The target is an ANTAR domain-containing protein from an Actinomycetota bacterium.

Target sequence: MKSTHDDPTLPEDHDEIKREELEALEREVDGLKTALGTRTLIGKAIGLIIEREGVNETEAFEMLKTMSQHTNVRLRDVAARLAQEAQPAGKQEPEAPPP

Starting nanobody, numbered sequentially rather than by an antibody scheme: QVQLVESGGGSVQAGGSLRLSCAASGTTNKIFIYGWFRQAPGKEREGVAALEKFGGSTYYADSVKGRFTVSLDNAKNTVYLQMNSLKPEDTALYYCAAGAIFREPNLDLDDYDYWGQGTQVTVSA

Predicted starting complex, target first:
Amino acid sequence: MKSTHDDPTLPEDHDEIKREELEALEREVDGLKTALGTRTLIGKAIGLIIEREGVNETEAFEMLKTMSQHTNVRLRDVAARLAQEAQPAGKQEPEAPPP
Amino acid sequence: QVQLVESGGGSVQAGGSLRLSCAASGTTNKIFIYGWFRQAPGKEREGVAALEKFGGSTYYADSVKGRFTVSLDNAKNTVYLQMNSLKPEDTALYYCAAGAIFREPNLDLDDYDYWGQGTQVTVSA
Repeated sequence: MKSTHDDPTLPEDHDEIKREELEALEREVDGLKTALGTRTLIGKAIGLIIEREGVNETEAFEMLKTMSQHTNVRLRDVAARLAQEAQPAGKQEPEAPPP
Repeated sequence: QVQLVESGGGSVQAGGSLRLSCAASGTTNKIFIYGWFRQAPGKEREGVAALEKFGGSTYYADSVKGRFTVSLDNAKNTVYLQMNSLKPEDTALYYCAAGAIFREPNLDLDDYDYWGQGTQVTVSA
């Protein structure tokens, strides 16, 4: 909870505080959208690994982490590369969150 | 605890073809690259072909480019070496190898952690 000033605020000061709070919420929403997109990519990569390796979800995630460690590439970026390999050729649609 | 078992070796005349197979078993989810190596009598073991399991990229020794093809059947955990236009110089014991580090395919023996027992290929003039 953000505190306000002890003194009564002028209309301009009140509107500025509301604007700053709106901007903070917008940044939080953008961050959540980014996190959801990352989760979707990781889920697709895990699905590919399960299909190709015949492993369970935990093992697939460990493989993905291992690939990230071996290359010093972020987990999301390794997952994105694998997720592209799962898509049909010639289509580059944005990934949607799973249902 | 990866086991690699080669098969498909044999005798063939120059110009002929053979297909080697390497069946991987055990904890195969630890494998990221496969390699084929060979060793002729009195010579050091040398790299022939390599494949990166997920991206499918390949790398070949200059002496076999255009004649040999490495491929993978993920469903069977089996890597293949199709050898065409064989020459007497290809006579060797052929080894399958697997590496546990995710990286570009290469022919550096030190990058391979698991090895098969080898299968003999003999090419007559």

All structures, and all judgments of whether a mutation strengthens, weakens or preserves binding, are computed rather than measured.

The first candidate is N29S+I33E+A100E. Binder N29 in CDR1 rests against target V55 and M63, I33 has no stable contact, and A100 in CDR3 grazes target H70. The mutations loosen the predicted grip, so the starting design remains the current lead. No reliable pose emerges to show which one is responsible.

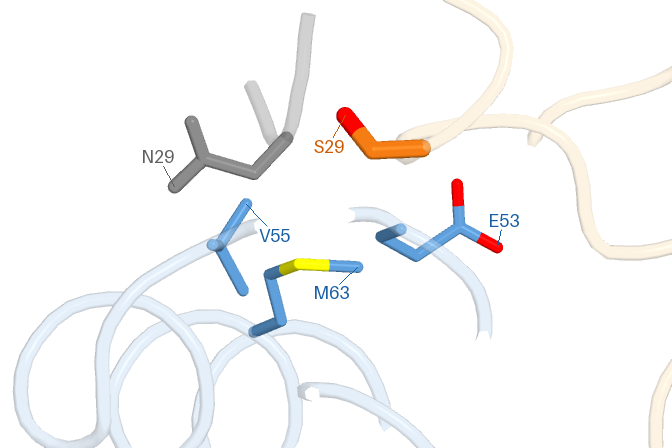
N29S near target E53, V55 and M63, with the old side chain gray, the new one orange and target residues blue. Here and below, any dashes link polar atoms that lie close in one sampled model; the text counts only contacts that most of the models share.

F32W+F54W+F102I changes a phenylalanine in each CDR. F32 lies against target T66 and M67. F54 contacts target E53, M63, M67 and L82, with a backbone hydrogen bond to R52. F102 meets target M67, H70 and T71, with a backbone hydrogen bond to H70. The predicted effect is unfavorable. The binder cannot be placed confidently, perhaps because three side chains around target M67 change shape together.

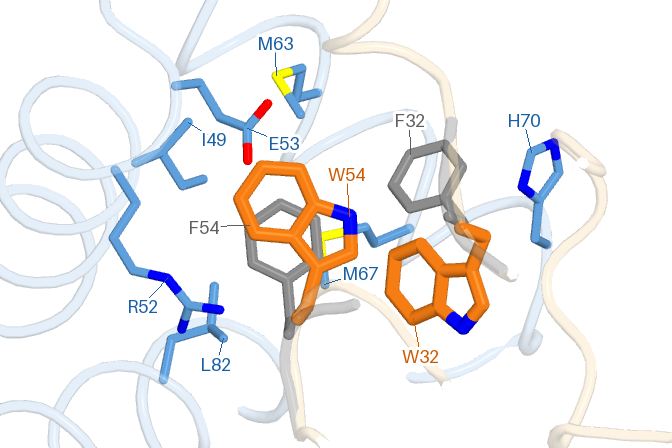
F54W and F32W laid onto the earlier pose, beside target M63, M67 and L82.

T28S+F54Y+F102D alters T28 in CDR1, which brushes target E53, and two of the rings against target M67. The candidate is classed as reducing predicted affinity. Its pose is uncertain, though aspartate is plausibly a poor substitute for a ring lying on methionine.

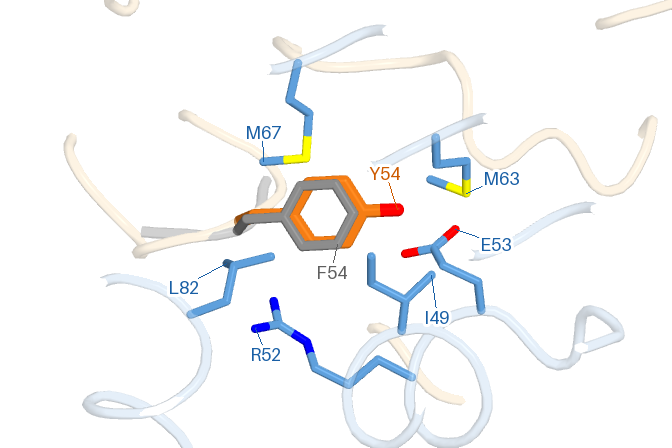
F54Y laid onto the earlier pose, among target E53, M63, M67 and L82.

F54D+I101N replaces the CDR2 ring beside target M63, M67 and L82, and the CDR3 isoleucine against target H70. Compared with the current lead, the predicted binding outcome is a loss. No dependable pose results, and polar side chains probably give up useful nonpolar packing.

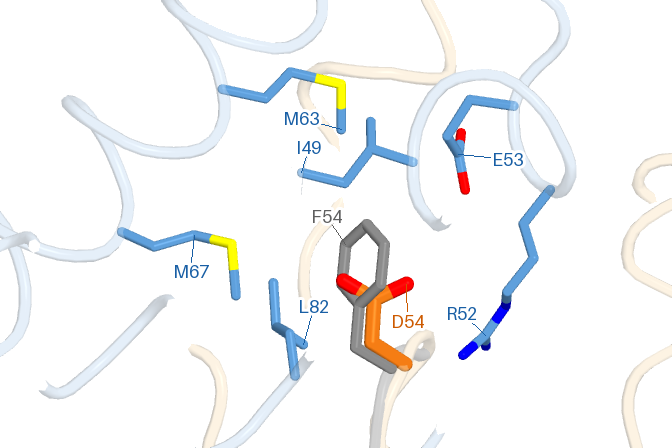
F54D laid onto the earlier pose, near target R52, E53, M63 and M67.

N29S+A100E+D108P changes N29, against target V55 and M63, A100, just reaching target H70, and CDR3's D108, which has no stable partner. Judged against the current lead, it confers diminished predicted binding. There is no trustworthy pose to explain this, although the mutations shared with the first candidate fall under suspicion.

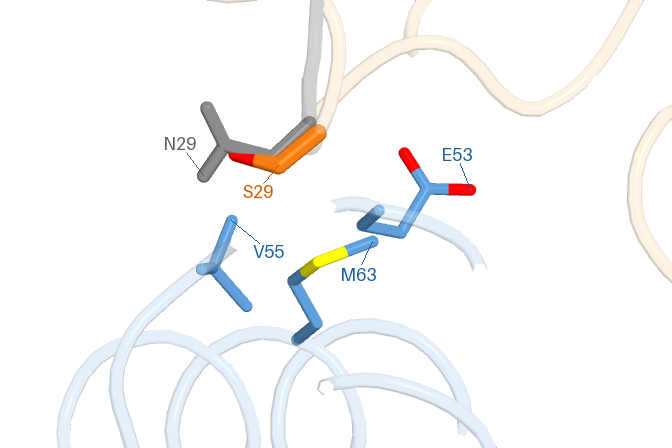
N29S laid onto the earlier pose, beside target E53, V55 and M63.

The binder is next altered by F54L+G55S+I101Q. F54 sits against the target's M63, M67 and L82, neighboring G55 skims target E85, and I101 leans on target H70. The modelled grip weakens. The new contacts are unresolved, and since leucine stays nonpolar, the cause could be its shape or either polar substitution.

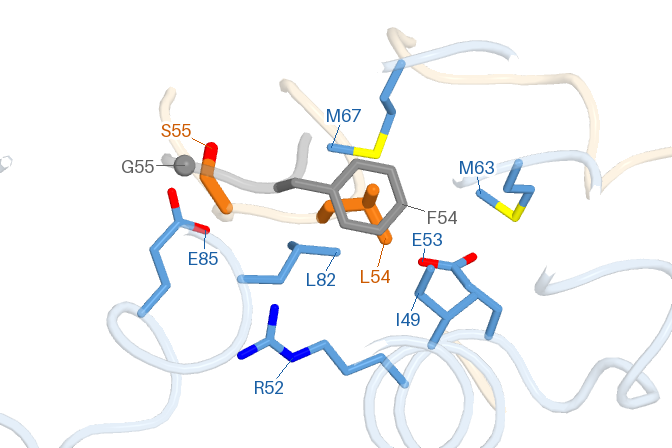
F54L and G55S with target M63, M67, L82 and E85.

N29Q+F102V lengthens the amide beside target V55 and M63 and removes the ring against target M67, H70 and T71. For binding to the target, the prediction is unfavorable. No convincing pose is found; valine may be too short to cover the surface that phenylalanine spans.

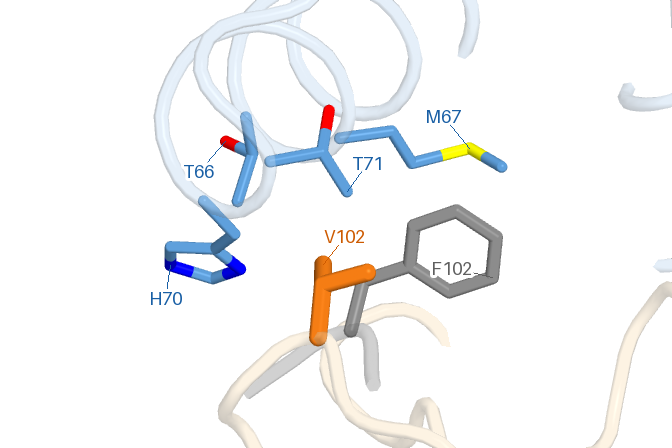
F102V laid onto the earlier pose, facing target T66, M67, H70 and T71.

F54I+G55Y+G56R rewrites a stretch of CDR2, where F54 contacts target R52, E53, M63, M67 and L82, G55 hardly reaches target E85, and G56 has no lasting contact. It is classed as strongly enhancing predicted affinity and becomes the current lead.

The pose shifts. I54 keeps the old ring's partners except target M63, while Y55 lies against target M67, R81 and L82 and hydrogen-bonds to the backbone of target V78. Binder S57 gains a hydrogen bond to target R81, and framework N74 gains one to the backbone of target R52. Binder K53 settles against target E53, while N29 loses its packing on target M63. The broader interface probably outweighs placing R56 near the like-charged target R52, though no mutation can be credited alone.

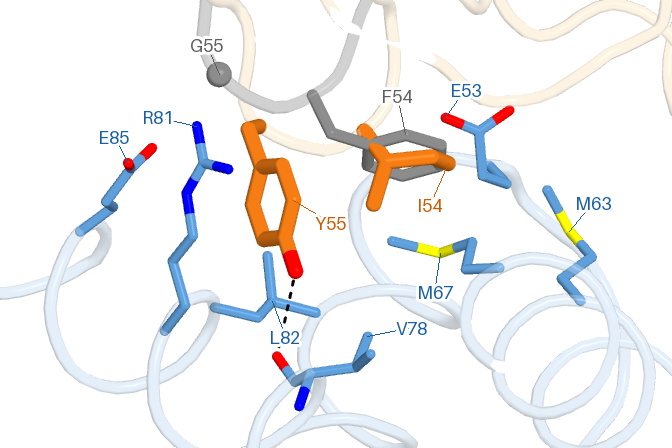
F54I and G55Y among target M67, V78, R81 and L82.

I54H+Y55T+E104F replaces two CDR2 residues against target M67 and L82, along with CDR3's E104, which forms a salt bridge with target R81. Relative to the current lead, the computed outcome is a large loss. The binder has no reliable placement, plausibly because nonpolar packing and a charge pair are removed together.

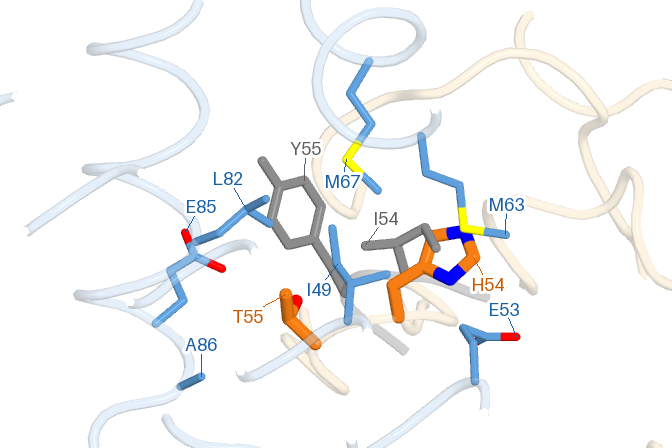
I54H and Y55T near target M63, M67, L82 and E85.

K53N+Y55W+F102T changes K53, salt-bridged to target E53, Y55, hydrogen-bonded to target V78, and F102, against target M67, H70 and T71. It confers greatly diminished predicted binding compared with the current lead. The pose is unresolved, but losing the lysine's charge, the tyrosine's hydroxyl and the phenylalanine's ring could each contribute.

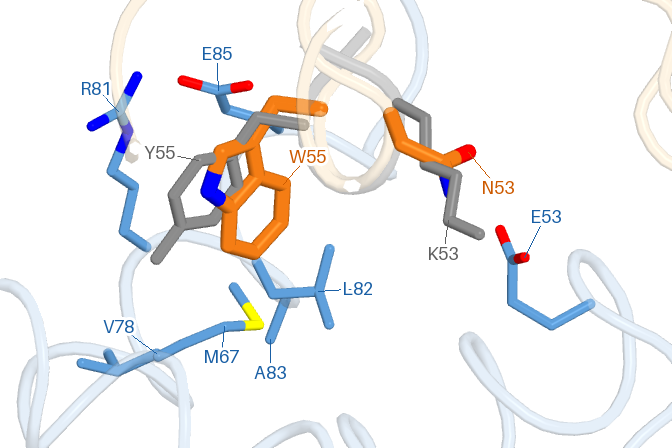
Y55W and K53N laid onto the earlier pose, with target E53, V78, R81 and L82.

S57T+I101L alters CDR2's S57, hydrogen-bonded to target R81, and I101, against target H70. The predicted grip stays about as it was, and neither mutation is carried forward. T57 only brushes target R81, while L101 keeps the H70 contact. This suggests that the hydrogen bond is dispensable and that leucine can stand in for isoleucine.

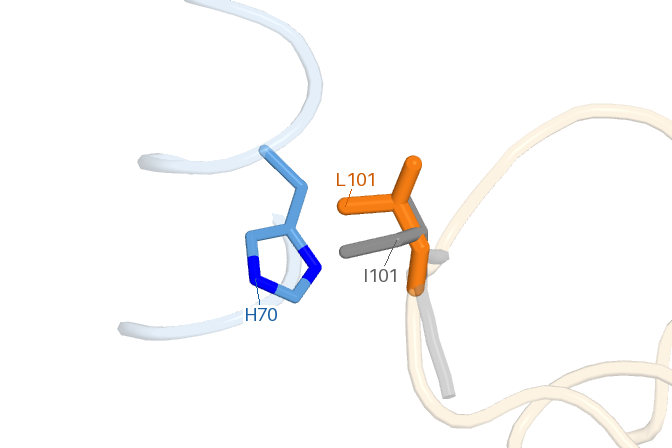
I101L beside target H70.

N29Y+Y55H+A100K changes N29 and A100, in slight contact with target M63 and H70 respectively, and Y55, which engages target M67, V78, R81 and L82. The predicted effect is favorable, and this becomes the current lead.

Y29 now rests on target E59 and M63, H55 trades the tyrosine's contacts for a hydrogen bond to target E85, and K100 grazes target T66 and H70. Binder I54 loses its backbone bond to target R52 and its packing on L82, while binder R56 no longer crowds the charge of R52. Added CDR1 packing, the new hydrogen bond and reduced repulsion may together outweigh the losses.

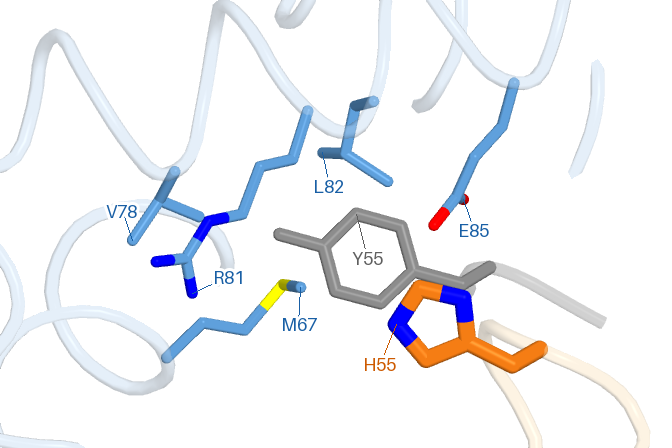
Y55H with target M67, V78, R81, L82 and E85.

K53R+D108R replaces the lysine salt-bridged to target E53 and an aspartate with no steady target contact. The candidate is classed as enhancing predicted affinity and becomes the current lead. R53 keeps the salt bridge and also reaches target M63, while R108 still has no stable partner. Arginine's longer reach at 53 is a plausible reason, though the charge reversal at 108 may contribute.

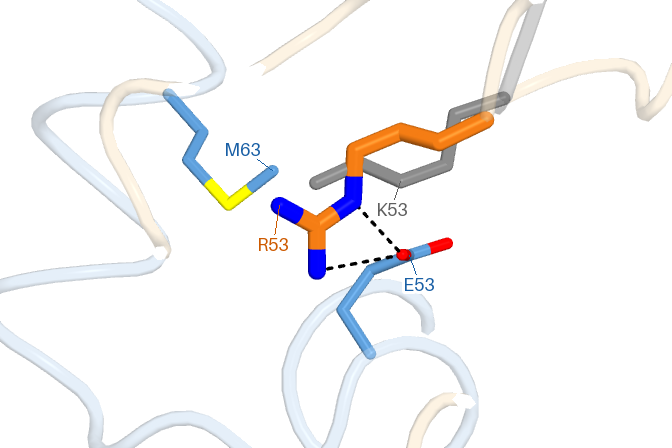
K53R beside target E53 and M63.

R53K+R56L+I101P changes R53, against target E53 and M63, R56, just touching target R52, and I101, against target H70. With the current lead as the comparison, the predicted outcome is a large loss.

In a shifted pose, K53 keeps the salt bridge and gains a backbone hydrogen bond to target R52 but misses M63. P101 scarcely meets target H70, and binder N74 stops packing against target E53. New contacts from L56 to target P94 and from H55 to target R81 apparently do not compensate.

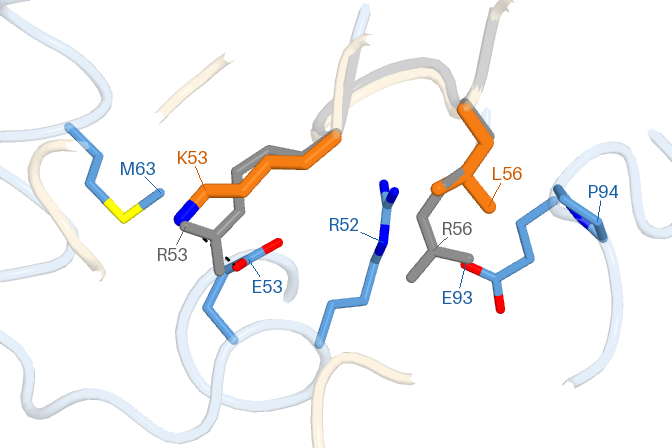
R53K and R56L, with the old binder laid onto the new pose, near target R52, E53, M63 and P94.

Y29S+H55K replaces the ring against target E59 and M63 and the histidine bonded to target E85. Judged against the current lead, it confers much weaker predicted binding.

The pose moves, S29 has no stable contact, and K55 lies against target L82 and E85 without the hydrogen bond. Binder F32 and R53 both leave target M63, and N74 loses its packing on target E53. Binder F32, I54 and R56 gain contacts with target H70, L82 and R52 respectively, but uncovering M63 may cost more than these return.

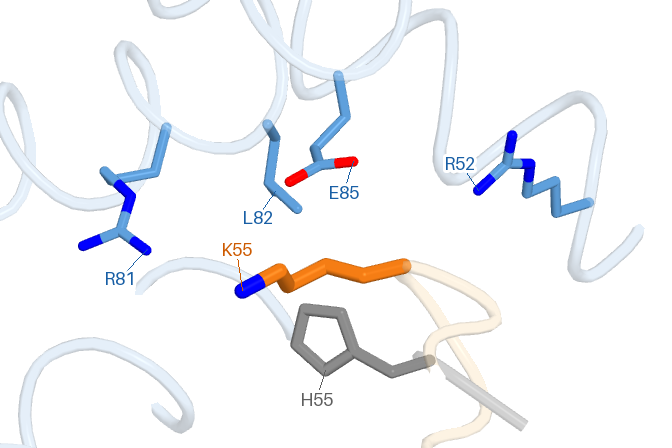
H55K near target R52, R81, L82 and E85.

Y29W+F32Y+R53N alters three binder residues that share target M63, including the arginine paired with target E53. The modelled grip loosens sharply. No confident placement emerges; the larger rings may fit poorly, and asparagine cannot keep the salt bridge.

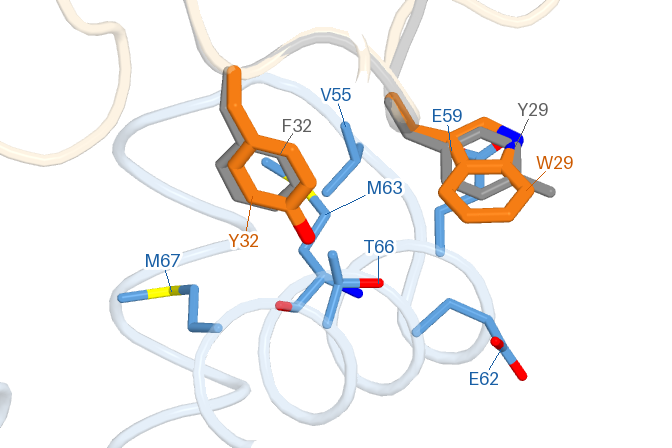
F32Y and Y29W laid onto the earlier pose, along target E59, M63, T66 and M67.

Y29G+R56W removes the side chain on target E59 and M63 and replaces the arginine skimming target R52. The prediction is strongly unfavorable. Without a dependable pose, lost packing at 29 cannot be separated from added bulk at 56.

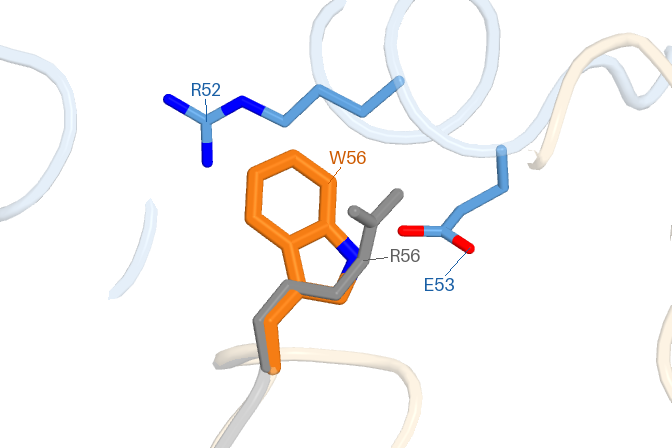
R56W laid onto the earlier pose, beside target R52 and E53.

The best design overall carries N29Y+K53R+F54I+G55H+G56R+A100K+D108R. Its predicted binding is far better than the starting design's, and its interface is modelled with moderate confidence.

Final sequence: QVQLVESGGGSVQAGGSLRLSCAASGTTYKIFIYGWFRQAPGKEREGVAALERIHRSTYYADSVKGRFTVSLDNAKNTVYLQMNSLKPEDTALYYCAAGKIFREPNLRLDDYDYWGQGTQVTVSA

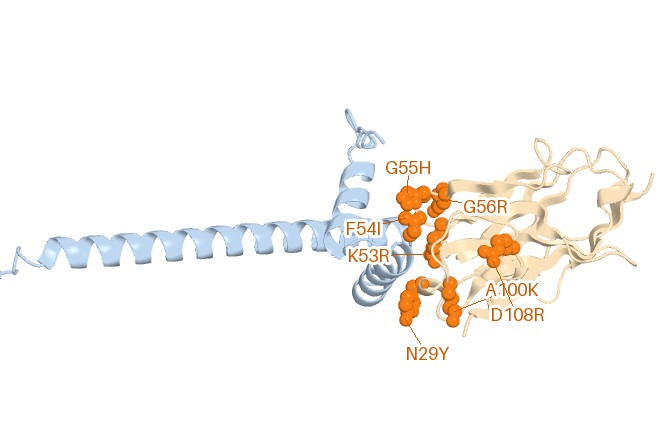
The final complex, with the target pale blue, the binder pale orange and side chains that differ from the start as orange spheres.

The predictions favor a binder that covers the target's M63 and M67 and the nearby H70. That means aromatic rings at binder Y29, F32 and F102, isoleucine at 54, and isoleucine or leucine at 101. Around this packing they favor matched polar groups: a long positive side chain at 53 for target E53, histidine at 55 for target E85, and framework N74 for hydrogen bonds to target E53 and the R52 backbone. Tyrosine at 55 also features in a favorable candidate, through different contacts.

They disfavor candidates that shrink position 29, replace F102 with a smaller side chain, remove the charge at 53, put polar residues at 54 or 101, or put proline at 101. Even modest enlargement of F32 appears only in losing candidates. Because every candidate combines mutations, these preferences are firmer for the combinations than for any single position.